Substitutions in a minibinder against an MmcQ-like protein from Alteromonadales

Target, MmcQ-like protein: MNYEELKAYLLAKPFATLDFPFGDDVSVFKVKNKMFALVGTRNNVMMINLKCDPDEAAALCDIYSAITPGYHMDKKHWISLYFDGSVADSETMRLIDNSFNLVISKLSKKEQLSIRLLNHVT

Starting binder: GPLEELKRLKKLWAEKKIPYKEAVKKIKEAAKELLRLVEEGKVKQPPMFKKVVKSLVKYVEEVGDDEEEEFLAQLNMFVAKLNELDEEYKRQ

Predicted structure:
């Protein structure tokens, strides 16, 4: 999966926005002003930071050498996934979906309803 | 300086040594002071540093009381980027 494919998948999420608050080299994807994905490059490899359930994060880090505790993030609740070819695109998409859902679960019920209504229409 | 103050405040708050409201107030003050020094040319840094400091000030002015987890996440990224830029500048 290349950057443009990844960006398209992330921006397809309801109310997803893209901004560059930490400089042009980090793409920050938010829903209702909360970060759910950060895309950058580390050691010349594209990587994505995603919010993750702590137990699953620990398991993924054990399973995949390309998945580590979140770089510059809370390492208990965030992972870094490196696009070195070893993680299937379907697994990456599942982890993106999980990050988005974890982030929206902390929003107000009114905001969660707006997201569900938009998903139903689209 | 104000960058070292930002790092110190982030550490204290992350270690639960100061409450969230105190952390936000002090970090906002330090970020504004850093921006003032950069704009006045008293802190020599690349142009990207000023852009990131402006983004930090805007964020801290808008963050709410119920945003503590998100504030930590964004503050970690701001401090990491500013530190990276400062270290790159000092190496040249």
């Amino acid at each position: 999966m290349n950057y443009e494919e990844l960006k398209a998948y992330l921006l397809a999420k309801p109310f997803a926005t893209l901004d560059f608050p930490f400089g042009d080299d980090v793409s920050v994807f938010k829903v209702k002003n909360k970060m759910f994905a950060l895309v950058g490059t580390r050691n010349n490899v594209m990587m994505i930071n995603l919010k993750c359930d702590p137990d699953e994060a620990a398991a993924l880090c054990d399973i995949y050498s390309a998945i580590t505790p979140g770089y510059h993030m809370d390492k208990k609740h965030w992972i870094s996934l490196y696009f070195d070819g070893s993680v299937a695109d379907s697994e990456t998409m599942r982890l993106i979906d999980n990050s988005f859902n974890l982030v929206i679960s902390k929003l107000s019920k009114k905001e969660q309803l707006s997201i569900r209504l938009l998903n139903h229409v689209t | 300086g104000p960058l070292e103050e930002l790092k110190r405040l982030k550490k204290l708050w992350a270690e639960k040594k100061i409450p969230y409201k105190e952390a936000v107030k002090k970090i906002k003050e330090a970020a504004k002071e850093l921006l003032r020094l950069v704009e006045e040319g008293k802190v020599k840094q690349p142009p990207m540093f000023k852009k990131v400091v402006k983004s930090l000030v805007k964020y801290v002015e808008e963050v709410g009381d119920d945003e503590e987890e998100e504030f930590l996440a964004q503050l970690n990224m701001f401090v990491a980027k500013l530190n990276e830029l400062d270290e790159e500048y000092k190496r040249q």

All structures and outcomes described here are computational predictions, and none is an experimental measurement.

Design 1. E69D, in binder helix 4, scores below the starting design and is dropped. E69 forms a salt bridge with target K51, whereas aspartate, one methylene shorter, makes no stable contact. The substitution may leave a negative charge at the interface without the reach to pair it.

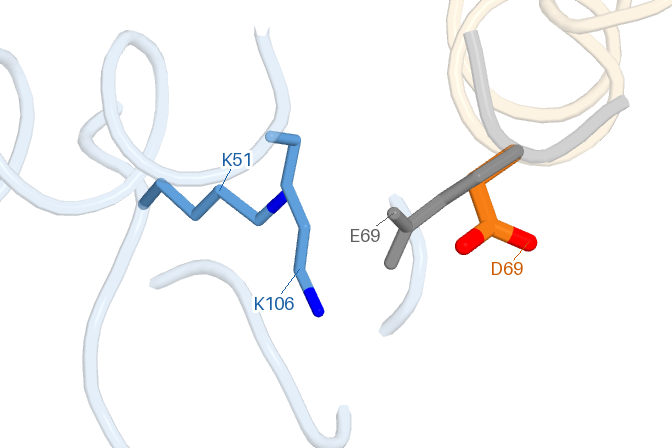
E69D beside target K51 and K106, with the old side chain in gray, the new one in orange and target residues in blue. These views use one predicted model apiece and draw its polar contacts as dashes; the text follows the consensus of the predictions, so the two can differ.

Design 2. E70I, A73L and N76H together rank far lower than the start and are discarded. In the starting helix 4, E70 lies against target K34 and hydrogen-bonds to the M35 backbone, while A73 only grazes target M35 and M73, and N76 skims target H72, M73 and D74. The variant cannot be placed reliably on the target, and this design alone does not separate the three effects.

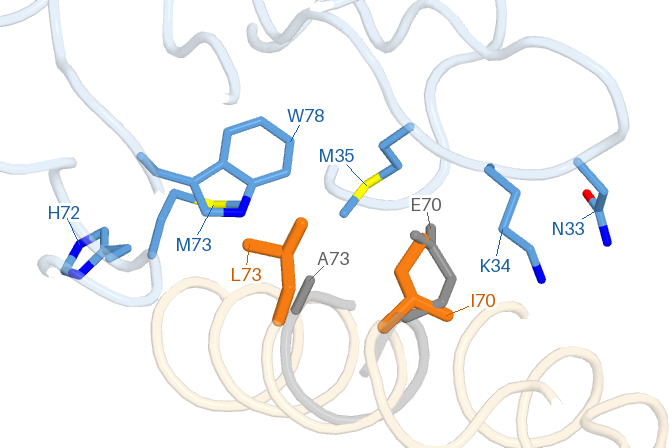
A73L and E70I, overlaid on the earlier pose, with target N33, K34, M35, H72, M73 and W78.

Design 3. A80G, in helix 4, is predicted to be deleterious relative to the start and is not kept. The alanine methyl group rests on target H72, which glycine scarcely reaches. Binder N76 and M77 pick up contacts with that histidine, but these apparently do not offset the missing methyl or glycine's lower helix propensity.

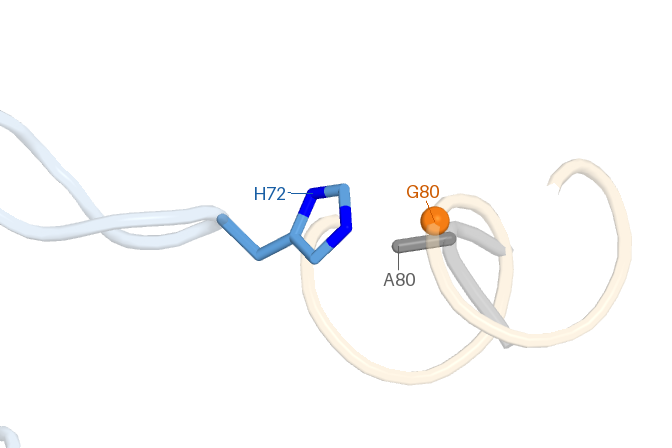
A80G next to target H72.

Design 4. E70I alone greatly underperforms the start in silico and is rejected. Isoleucine has no carboxylate to accept the hydrogen bond from the backbone of target M35, nor a charge to complement neighboring K34, and no dependable binding mode emerges. Polar pairing with this strand therefore seems important, and E70I could by itself account for design 2.

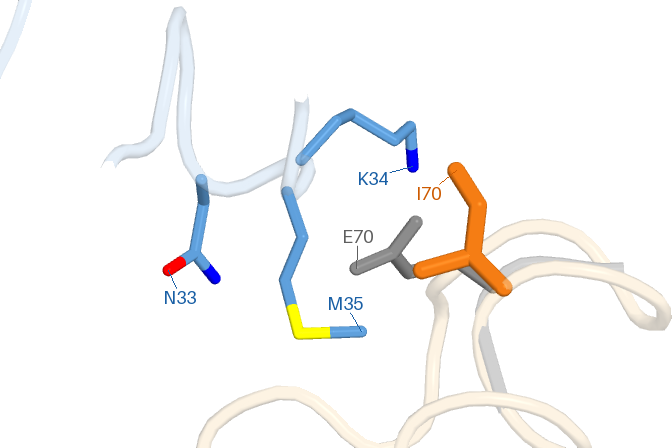
E70I, overlaid on the earlier pose, with target N33, K34 and M35.

Design 5. Combining Q74E and K81N in helix 4 ranks lower than the start, which remains the best design so far. E74 stays against target M35 and adds a salt bridge to K30, while N81 still touches target F22 but gives up the salt bridge to D25. Binder E70 also loses its hydrogen bond to the target backbone. The losses may outweigh the new ion pair, though neither substitution can be blamed individually.

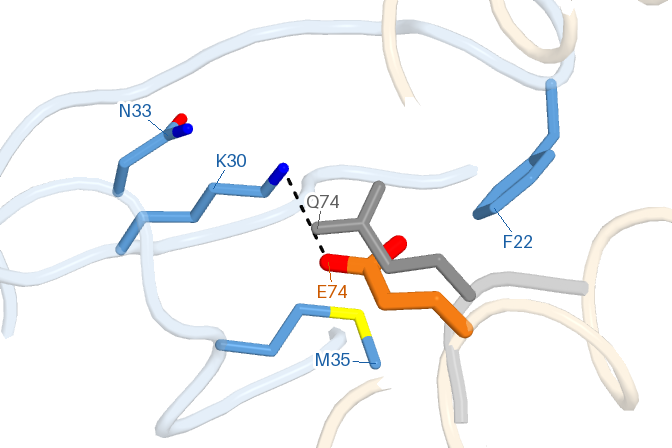
Q74E among target F22, K30, N33 and M35.

Design 6. M77Y, in helix 4, scores far above the start and becomes the best design so far. Tyrosine retains methionine's contacts with target F22, L38 and M73 and extends to V26 and H72, and its backbone hydrogen-bonds to that of H72. Binder L72, A73 and N76 gain contacts with target D74, W78 and M73, respectively, while binder K81 leaves target F22. The larger aromatic side chain probably fills this mostly hydrophobic site more completely.

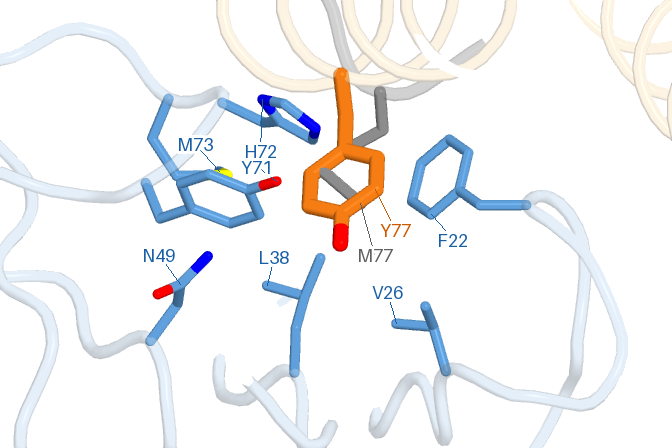
M77Y with target F22, V26, L38, N49, Y71, H72 and M73.

Design 7. N76L is predicted to be neutral relative to design 6 and is not adopted. Asparagine at this helix 4 position touches target M73, whereas leucine touches D74. Binder K81 returns to target F22, but binder L72 and A73 lose their new contacts and Y77 its backbone hydrogen bond, so gains and losses may roughly cancel.

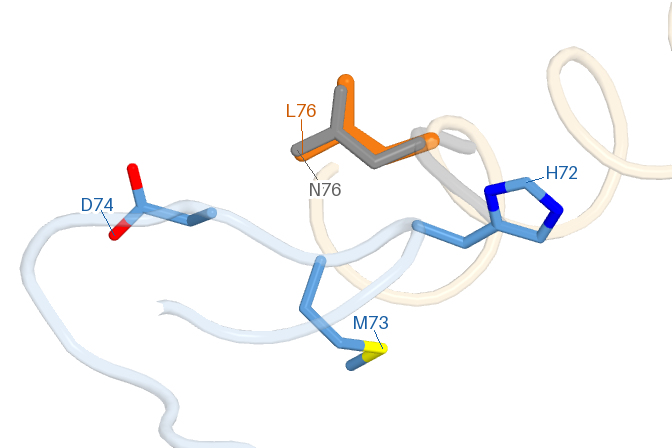
N76L beside target H72, M73 and D74.

Design 8. E67K, A80E and K81L jointly score far below design 6 and are set aside. Beforehand, binder loop residue E67 brushes target K34, A80 rests on target H72, and K81 pairs with target D25. The variant has no reliable placement, so any explanation is tentative: K67 could repel target K34, E80 could crowd the histidine, and L81 cannot form a salt bridge.

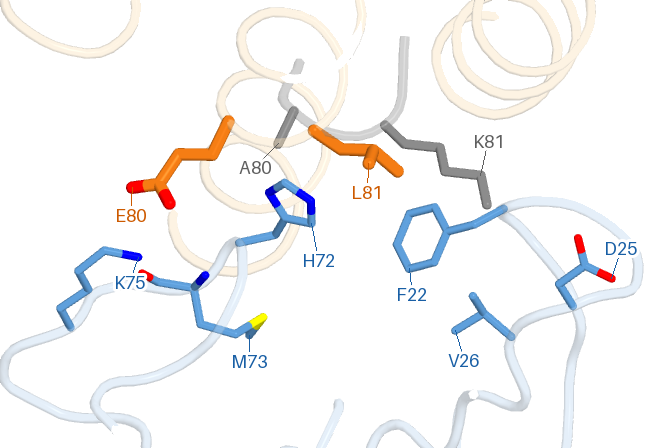
K81L and A80E with target F22, D25, V26, H72, M73 and K75.

Design 9. W13F with S55N outperforms design 6 in silico, and both are carried forward. Position 13, in helix 1, has no persistent target contact with either side chain. In helix 3, N55 sits against target P21 and hydrogen-bonds to its backbone, just as serine does. Binder L72, A73 and N76 lose packing contacts, so the interface does not explain the gain, and neither substitution can be credited alone.

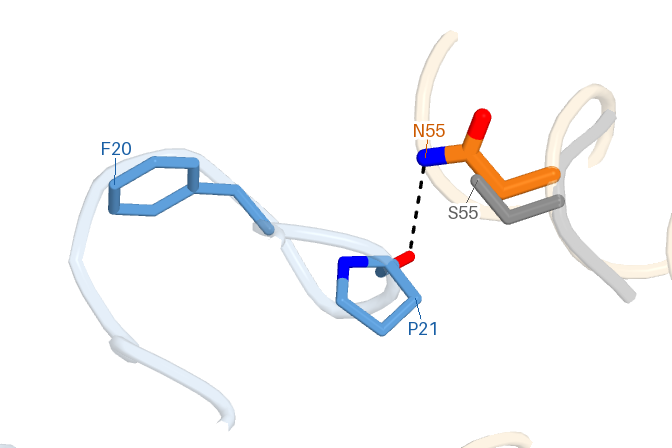
S55N near target F20 and P21.

Design 10. I27V, N76L and A80G together rank higher than design 9, giving a new best design so far. Position 27, in helix 2, makes no lasting target contact before or after. L76 lies against target M73 and D74, where asparagine only skims the loop, and G80 trades alanine's packing on target H72 for a hydrogen bond through its own backbone. That histidine also gains hydrogen bonds with binder E84 and the Y77 backbone, and binder E67 pairs with target K34. Since N76L alone is neutral and A80G alone deleterious in earlier backgrounds, the benefit may reflect the combination, the changed background or I27V.

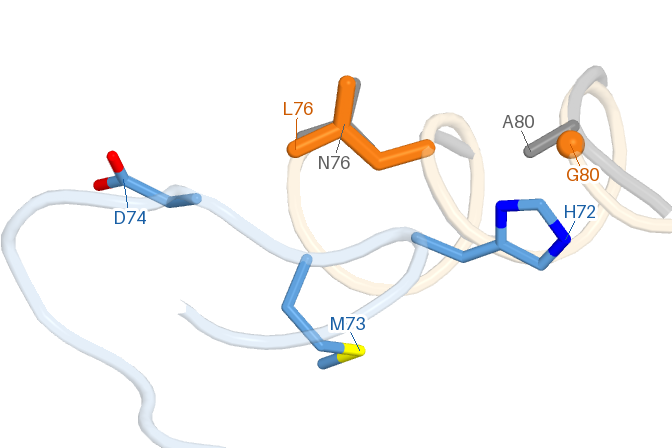
N76L and A80G with target H72, M73 and D74.

Design 11. K81R scores level with design 10, so lysine stays. Arginine preserves the salt bridge to target D25 and the contact with F22, and adds a hydrogen bond to the F22 backbone, while binder E84 loses its bond to target H72. Either long, positively charged side chain appears to suit this helix 4 position.

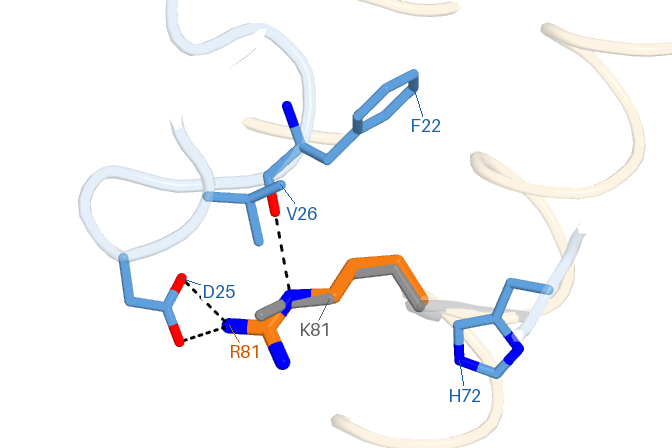
K81R with target F22, D25, V26 and H72.

Design 12. The combination of N55M, G80T and E84L is predicted to be strongly deleterious, and design 10 stands. All three original residues form hydrogen bonds with the target: N55 to the P21 backbone, G80 to H72, and E84 to Y71 and H72. The variant's position on the target is uncertain. Methionine and leucine cannot reproduce those side-chain bonds, and branched threonine may crowd the histidine, but the individual costs are unresolved.

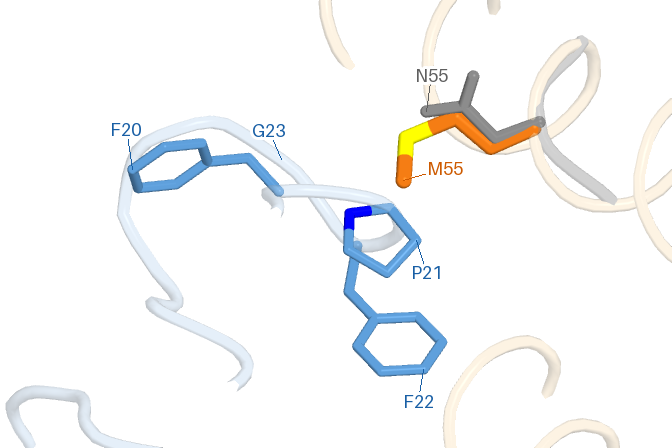
N55M, overlaid on the earlier pose, with target F20, P21, F22 and G23.

Design 13. E69I ranks alongside design 10 and is not retained. The salt bridge to target K51 disappears, leaving only a glancing contact, so this ion pair seems dispensable here. Its loss is thus an incomplete explanation for design 1, where the penalty may be specific to aspartate or to the earlier background.

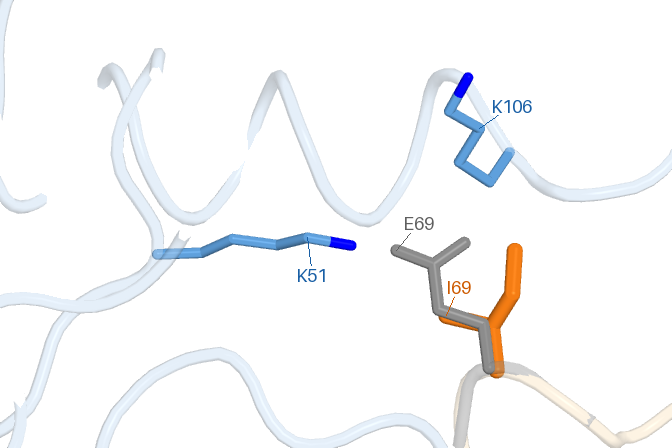
E69I beside target K51 and K106.

Design 14. Q74H is predicted to be neutral against design 10, and glutamine is kept. Histidine maintains the contact with target M35, reaches F22 and hydrogen-bonds to K30. Meanwhile, binder E67 loses its salt bridge, and binder K81 swaps packing on target F22 for a hydrogen bond to its backbone. The contacts appear to be redistributed without net benefit.

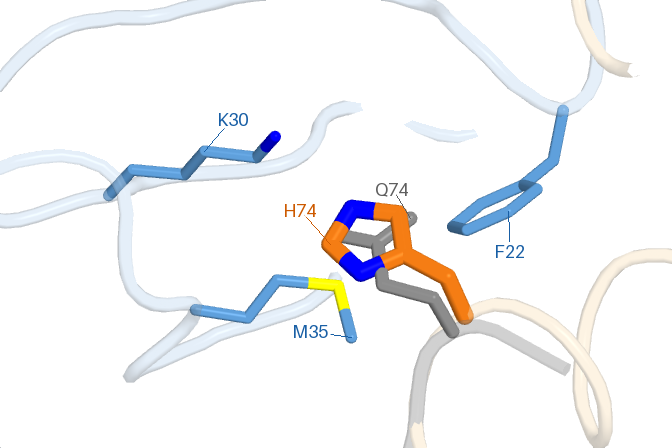
Q74H among target F22, K30 and M35.

Design 15. With N55M, E69K and F78W, the binder heavily underperforms design 10 in silico, and none is carried forward. No trustworthy complex is obtained. Methionine lacks the amide that bonds to target P21, lysine puts a like charge near target K51, and tryptophan may be too bulky where F78 lies on target P21 and F22. N55M also occurs in design 12, which makes it suspect, but it is never tested alone.

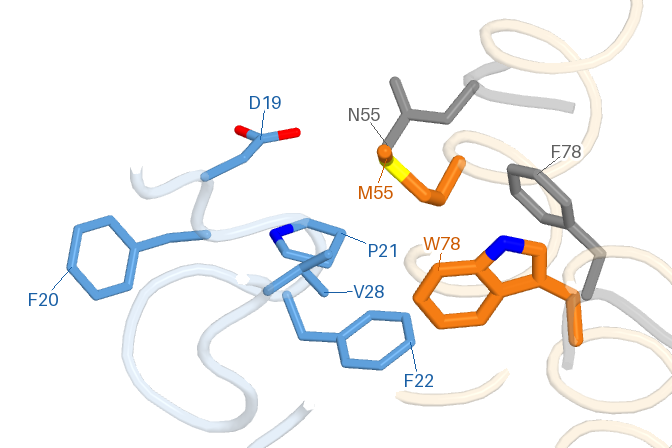
F78W and N55M with target D19, F20, P21, F22 and V28.

Design 16. E84D, in helix 4, scores about the same as design 10 and is not taken up. Aspartate keeps the hydrogen bonds to target Y71 and H72, and binder K81 adds one to the target F22 backbone. This site seems to accept a carboxylate on a side chain of either length.

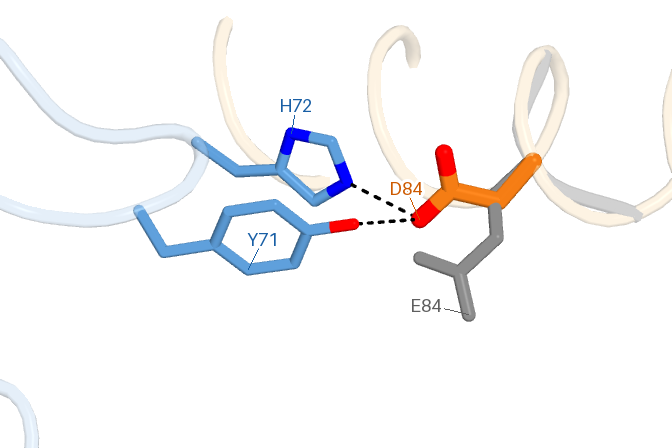
E84D next to target Y71 and H72.

Design 10 is the best overall and ranks far higher than the start, carrying W13F, I27V, S55N, N76L, M77Y and A80G.

Final binder: GPLEELKRLKKLFAEKKIPYKEAVKKVKEAAKELLRLVEEGKVKQPPMFKKVVKNLVKYVEEVGDDEEEEFLAQLLYFVGKLNELDEEYKRQ

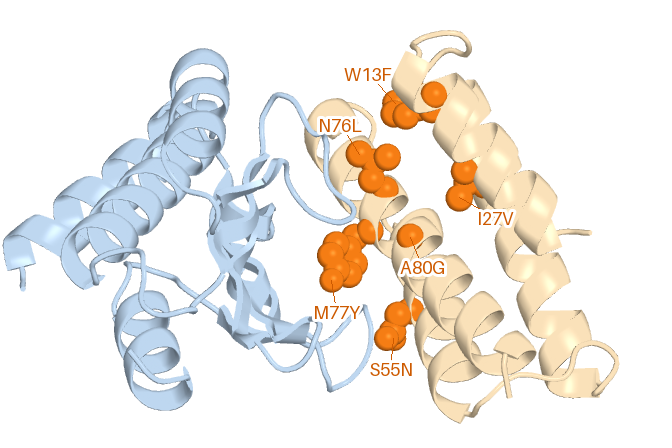
The final complex, with the target in pale blue, the binder in pale orange and side chains that differ from the start as orange spheres.

The predictions favor an interface carried by binder helix 4 with support from helix 3. The clearest preference is for tyrosine at position 77, set among target F22, V26, L38, H72 and M73. Hydrophobic binder residues M48, V52 and F78 cover the target loop from P21 to D25. Polar partners surround this core: glutamate at 70 for the target M35 backbone, a small hydrogen-bond donor such as asparagine at 55 for the target P21 backbone, lysine or arginine at 81 for target D25, and either acidic residue at 84 for target Y71 and H72.

Binder L76 and G80 are favored only as part of a combination. Position 74 accepts glutamine or histidine, and 69 accepts glutamate or isoleucine. The predictions argue most directly against E70I, and against E69D or A80G alone in the starting background. They also disfavor combinations that strip several polar contacts or place lysine opposite a target lysine.